A tyrosine on one of the target's helices lay in the middle of this binding site, with an acidic patch on a neighbouring helix and two consecutive phenylalanines in a nearby loop. The target was a CDI immunity protein domain-containing protein from Moraxella, and the binder was a 118-residue nanobody. Nothing was tested at the bench: all structures and effects on binding were computed.

Target sequence: MNTIFNNIDVLDKFSTAKLFFNLVYQDNYFLTVIDYLIDRHGFVSDDIGCVFPDPDSYYEEDHFDGVRFFIGGQELTVSDDEFKNLLYEACEKYNKIHPNYNFFGTEPD

Starting nanobody: QVKLEESGGGLVQAGGSLRLSCAASGRTDDLFAAGWFRQTPGKERELVAAIMMLGSSAHYADSVKGRFTISRDNAKSTVYLQMNSLKPEDTAVYYCAALDIIEREQYWGPGTQVTVSS

Structure prediction before any mutation:
Amino acid sequence: MNTIFNNIDVLDKFSTAKLFFNLVYQDNYFLTVIDYLIDRHGFVSDDIGCVFPDPDSYYEEDHFDGVRFFIGGQELTVSDDEFKNLLYEACEKYNKIHPNYNFFGTEPD
Amino acid sequence: QVKLEESGGGLVQAGGSLRLSCAASGRTDDLFAAGWFRQTPGKERELVAAIMMLGSSAHYADSVKGRFTISRDNAKSTVYLQMNSLKPEDTAVYYCAALDIIEREQYWGPGTQVTVSS
Repeated sequence: MNTIFNNIDVLDKFSTAKLFFNLVYQDNYFLTVIDYLIDRHGFVSDDIGCVFPDPDSYYEEDHFDGVRFFIGGQELTVSDDEFKNLLYEACEKYNKIHPNYNFFGTEPD
Repeated sequence: QVKLEESGGGLVQAGGSLRLSCAASGRTDDLFAAGWFRQTPGKERELVAAIMMLGSSAHYADSVKGRFTISRDNAKSTVYLQMNSLKPEDTAVYYCAALDIIEREQYWGPGTQVTVSS
């Protein structure tokens, strides 16, 4: 099984976010999505996504605090600190699978 | 903001060992990774070793694999580079670096000279 987060418990508070990272990893978009999320640029593909609040949006559902993950009808909004911890954990697990990858500018000099 | 200060450089004979230290102060909780770069005059800085602040994953340049070991002590906010079997080709200024990938900030120390004599 080609996943970043293994053995996600259905009672895990962060299960929607962890599954989101697994899905983008399985689609070979993990590093691209990480770059988007670092810049607080949302990513949406079909019925999965990670989005940031937009207080200037016409749509009231975009006026939330934190960071929102969704998969189909399942939705999880986390604090900015929780988001950072999830992002760092996902990247650490990626590096365990890909030990030759270097986050320092992605290339040695 | 993060400040990095290296120590432990100096003159050593080929085959010898040195241990570099990099003390971090400031907002160190936001750091994703830390590492060591080196630079000789007229050349670009090259990554020597890197370590993730979460877990224990480490990366090494091919030229130092098996001779150098990177490690960290989270209680002291310090990263170490143990350099064994030193060669004259290892002579360089060694820079500590730290990465906050959320802020896209890469911090640098002022550097410490390592000189390996034959």

Numbering runs sequentially along each chain, without an antibody scheme. Each mutant was built on the best design so far, called the template, and compared with it. Mutations always refer to the binder.

G35H made the nanobody a much worse binder in the prediction. G35, in CDR1, had only grazed the target's F104, and the mutant could not be placed reliably on the target. Glycine has no side chain, so a histidine ring may have found no room there.

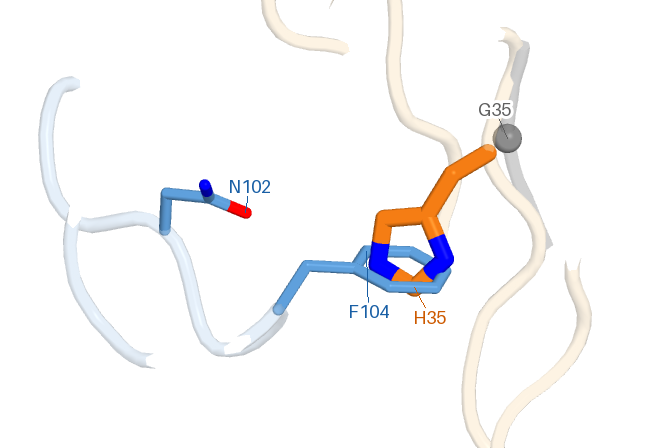
G35H overlaid on the template's pose near target N102 and F104, with the old side chain gray, the new one orange and target residues blue. The close-ups each come from a single predicted structure, whose polar contacts are dashed; the description keeps to bonds found in a majority of the models.

It seemed from the model that the L31M, F32M, A98G, R104G mutant bound far less strongly than the template. Binder L31 and A98 had been marginal contacts, but F32 had rested against target Y88, C91 and F103, and R104 in CDR3 had formed salt bridges with target D35 and D39. No dependable pose emerged, and the blame could not be divided among the mutations.

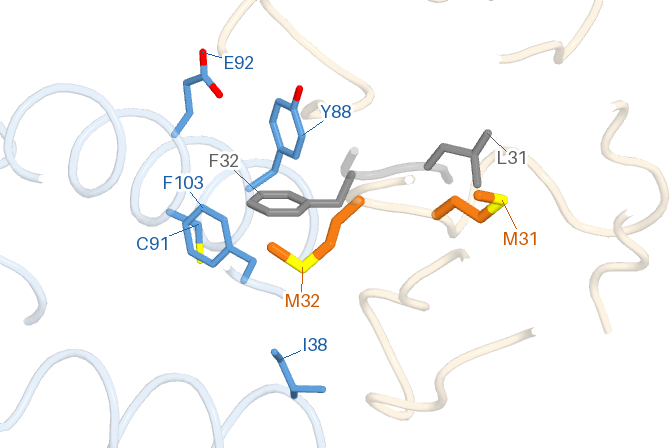
F32M and L31M near target Y88, C91 and F103.

Of the template and the F32Y, S57A, A98P, R104H mutant, the template was by far the better predicted binder. The mutant's placement was again uncertain. Histidine is shorter than arginine and mostly neutral, a poor partner for two aspartates, though the other mutations could also have hurt.

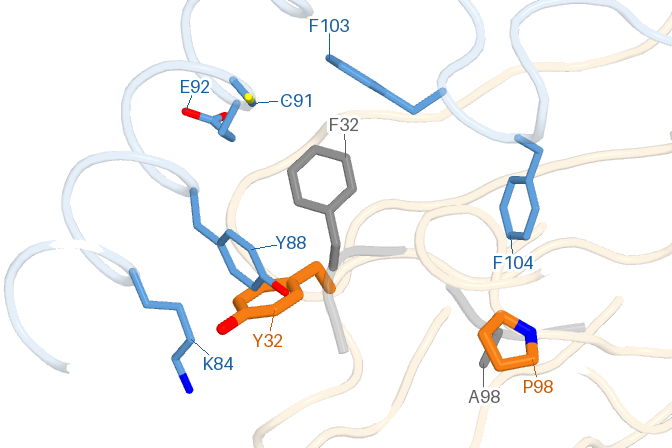
F32Y and A98P overlaid on the template's pose near target Y88, C91, F103 and F104.

R104I alone made predicted binding much worse. Besides its salt bridges, the arginine had hydrogen-bonded to the backbone of target D35 and leaned on I38. An isoleucine side chain can offer only hydrophobic contact, and the lack of a reliable pose suggested that the charged interactions anchored the complex.

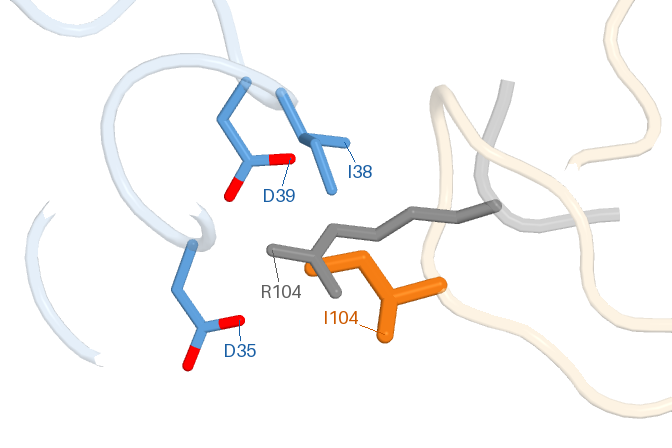
R104I beside target D35, I38 and D39.

The D30E, L99D mutant appeared to bind far more weakly than the template in the model, which found no convincing pose. Binder D30 had paired with target K84, and glutamate kept that charge on a longer arm. Binder L99 had lain against target F103 and F104, where burying a carboxylate would be costly, making L99D the likelier culprit.

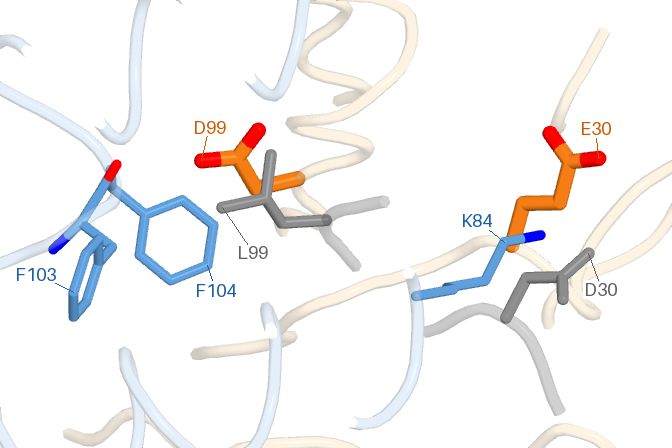
L99D and D30E with target K84, F103 and F104.

Between the template and the L54N, S57N mutant, the prediction favored the template. In CDR2, L54 had packed against target E89 and E92, while S57 had brushed E92, N95 and K96. The mutant's pose was too uncertain to show which asparagine mattered.

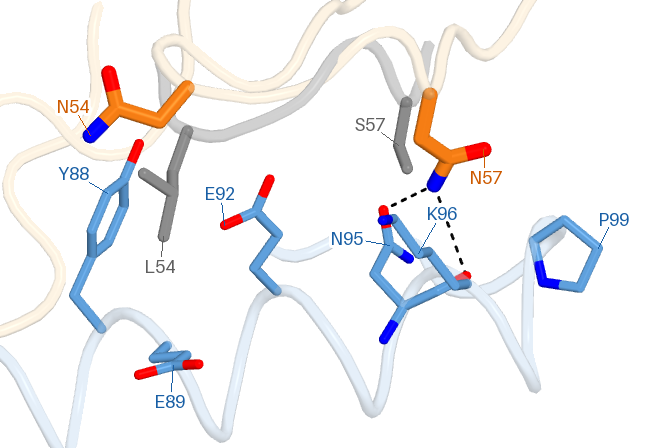
S57N and L54N near target E89, E92, N95 and K96.

I101L made the nanobody a far better predicted binder, and this mutant became the template. Isoleucine had touched target I38 and Y88. Leucine kept both, also reached C91 and F103, and made a backbone hydrogen bond with Y88. The neighbouring binder I102 gained its own backbone bond to Y88 and a contact with F83, although binder M52 lost F103. Moving the side-chain branch one carbon outward probably let CDR3 settle more snugly.

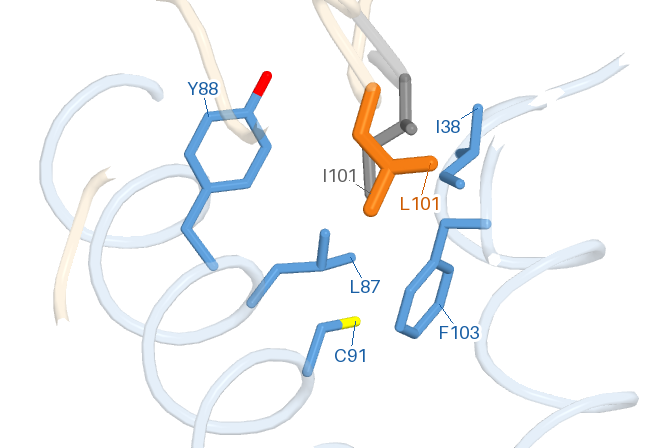
I101L among target I38, Y88, C91 and F103.

The D30L, A33W, R104N, Q106T mutant seemed, by computation, to bind much less strongly than this new template. It had no trustworthy pose. Both residues that had formed salt bridges were gone, and a bulky tryptophan replaced the alanine facing target F104, so several explanations were plausible.

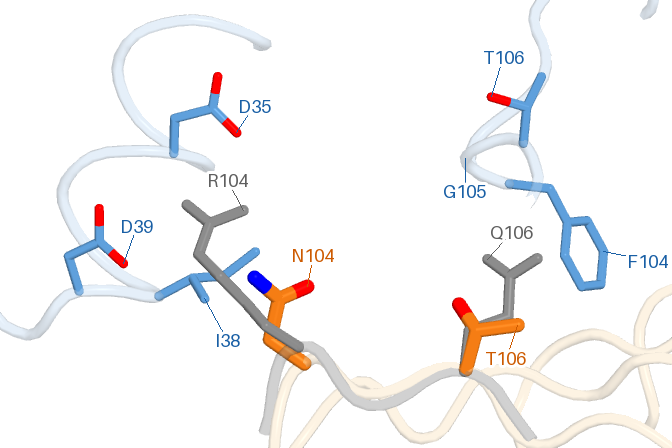
R104N and Q106T overlaid on the template's pose near target D35, D39, F104 and G105.

Of the template and the G35S, L54V, L99G, L101R mutant, the template was expected to bind far better. The model could not settle on a placement. L99G removed a side chain from the target's phenylalanine pair and L101R brought charge into a hydrophobic pocket, either of which could have been damaging.

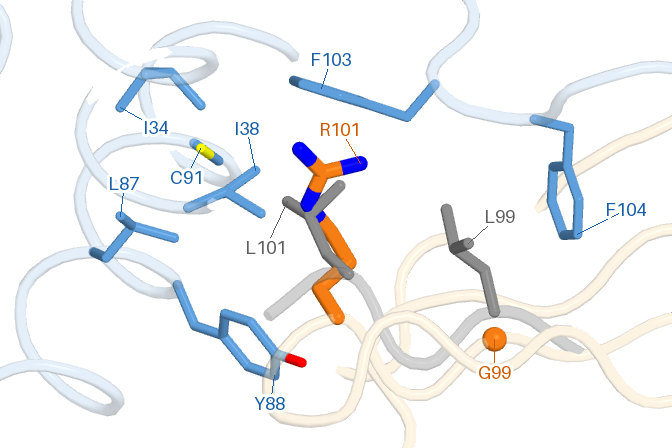
L101R and L99G overlaid on the template's pose near target I38, Y88, F103 and F104.

D30Q with D100Y made computed binding much worse. Binder Q30 kept the backbone hydrogen bond to target Y88 but, being neutral, lost the salt bridge to K84. Binder D100 had hydrogen-bonded to Y88, which Y100 scarcely reached. Binder I102 also lost F83, K84 and its backbone bond to Y88, suggesting that the disturbance spread along CDR3.

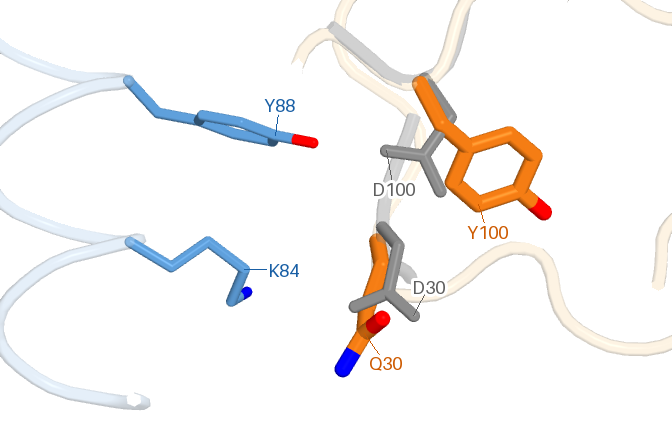
D30Q and D100Y beside target K84 and Y88.

The F32P, D100E, I102L, Q106K mutant looked much weaker than the template in the prediction. Binder E100 gained a salt bridge to target K84, and K106 bonded to the backbone of target F104 and E107. However, P32 gave up all of the phenylalanine's packing, and binder positions 30 and 102 lost their backbone bonds to Y88. The new polar contacts apparently could not repay those losses.

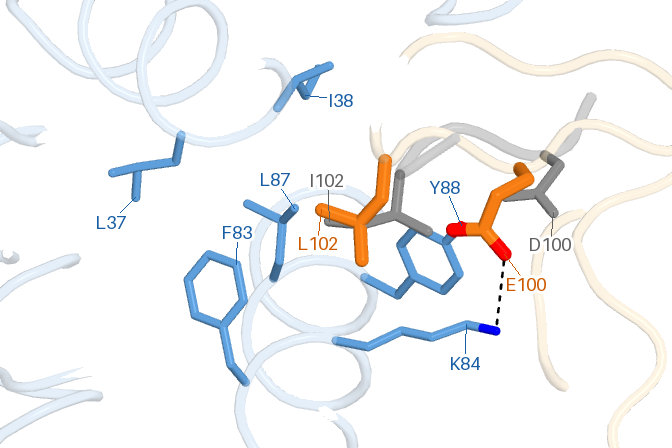
I102L and D100E near target F83, K84, L87 and Y88.

Between the template and the A33L mutant, the template was the better predicted binder by a wide margin. Leucine touched target F104 as alanine had, but binder A50 lost that ring, Q106 lost its hydrogen bond to target G105, and W108 lost target E107. In these surroundings, the larger side chain may have displaced its neighbours.

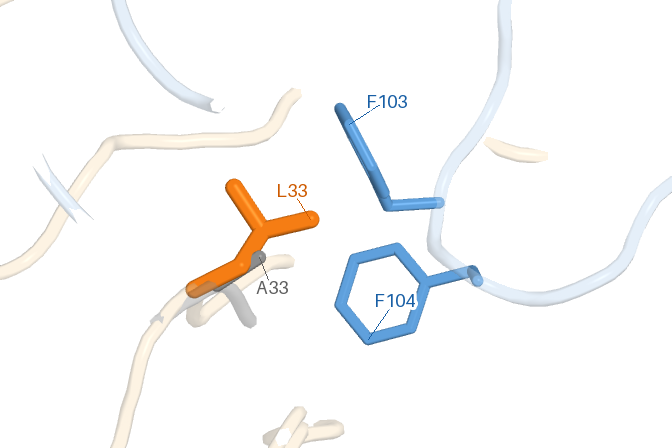
A33L next to target F103 and F104.

A97I with L99Y sharply worsened predicted binding. Both positions still contacted target F104, but Y99 no longer reached F103, nor did binder L101. Binder L54 also lost E92, and I102 lost F83. Extra bulk around the phenylalanine pair perhaps pushed the surfaces out of register.

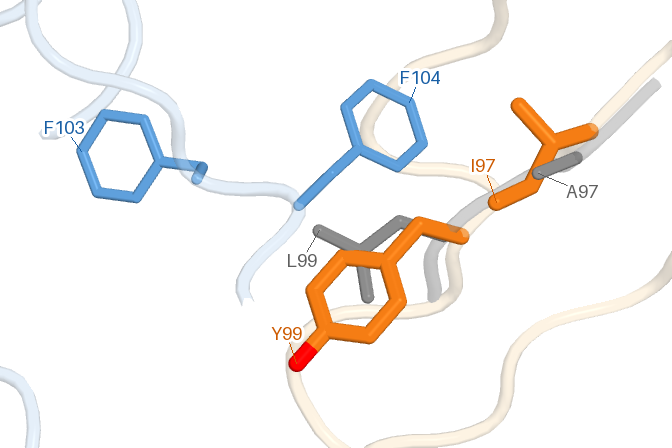
L99Y and A97I against target F103 and F104.

It seemed that the A50T, D100Y mutant bound less strongly than the template in the model. Binder T50 preserved alanine's contact with target F104, while Y100 again hardly met Y88. As in the earlier D100Y mutant, binder I102 lost F83 and its backbone bond to Y88. That repetition implicated the new tyrosine, although it was never tried alone.

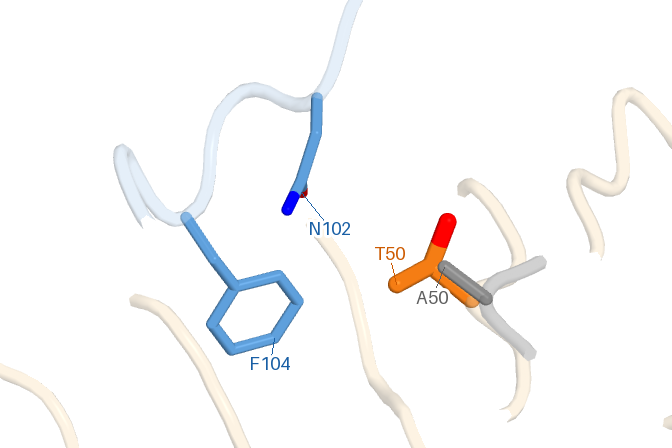
A50T near target N102 and F104.

Of the template and the A33L, M52G, I102L, Q106T mutant, the better predicted binder was the mutant, which became the template. Binder L102 traded target F83 for I38 and L87 while keeping K84 and its hold on Y88. Binder L33 and T106 both touched target F104, now joined by framework L47. G52 gave up methionine's packing on target E92 and N95, but binder G55 gained a backbone bond to E92. Since A33L had been harmful alone, its effect apparently depended on its neighbours. Removing the methionine may have made room, though no mutant isolated this.

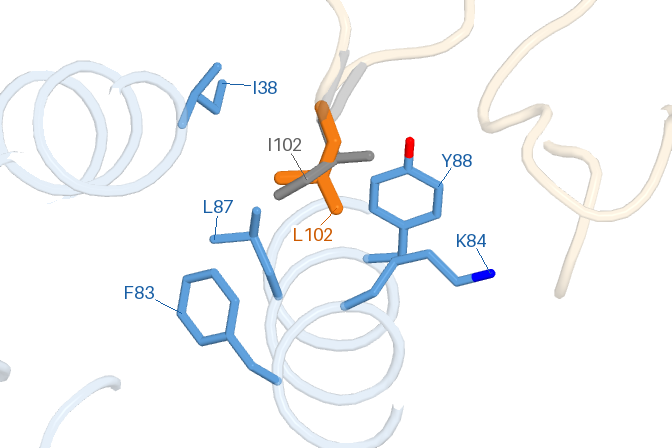
I102L among target I38, F83, K84, L87 and Y88.

F32L with G52F improved predicted binding, and both were carried forward. Binder L32 retained target Y88, C91 and F103 but let go of E92, while F52 packed on E92, N95 and F103, where glycine had offered almost nothing. Binder S57 took over from G55 in hydrogen-bonding to E92, and D29 gained a backbone bond to target K84. Binder D100 lost its bond to Y88, and L101 lost C91. Shrinking one side chain while enlarging another plausibly filled the space better.

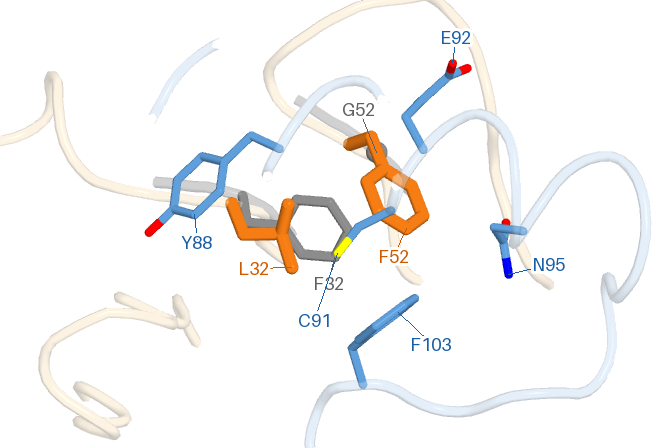
F32L and G52F against target Y88, C91, E92, N95 and F103.

That mutant was the best design overall, with a confidently modelled interface and far better predicted binding than the starting nanobody. It carried F32L, A33L, M52F, I101L, I102L and Q106T.

Final nanobody: QVKLEESGGGLVQAGGSLRLSCAASGRTDDLLLAGWFRQTPGKERELVAAIFMLGSSAHYADSVKGRFTISRDNAKSTVYLQMNSLKPEDTAVYYCAALDLLERETYWGPGTQVTVSS

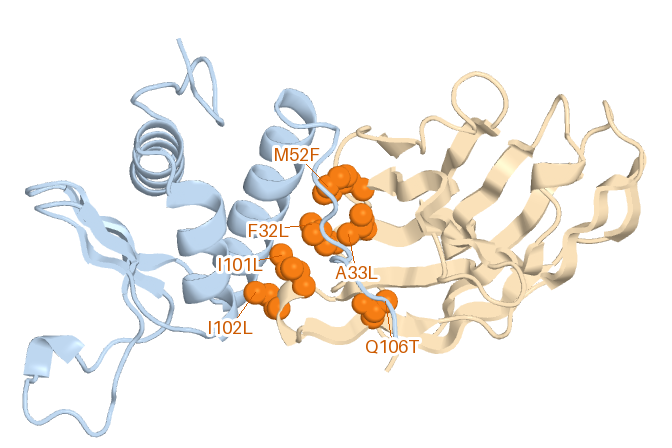
The final complex, with the target pale blue, the binder pale orange and side chains that differ from the start as orange spheres.

Taken together, the predictions favored a binder that surrounded target Y88 with leucines at 32, 54, 101 and 102 and hydrogen-bonded to it through the backbone at 30, 101 and 102. Beside this core, they favored arginine at binder 104 for target D35 and D39, and aspartate at 30 for K84. The target's F103 and F104 suited closely fitted hydrophobic partners, notably binder L99, the framework's F37 and L47, and F52, which also covered E92 and N95.

The predictions argued against replacing binder R104 or enlarging G35 to histidine. With less certainty, because the mutations came in groups, they disfavored charge at 99 or 101, proline at 32 and tyrosine at 99 or 100. Added bulk near target F104, such as leucine at binder 33, was favored only when other interface residues changed with it.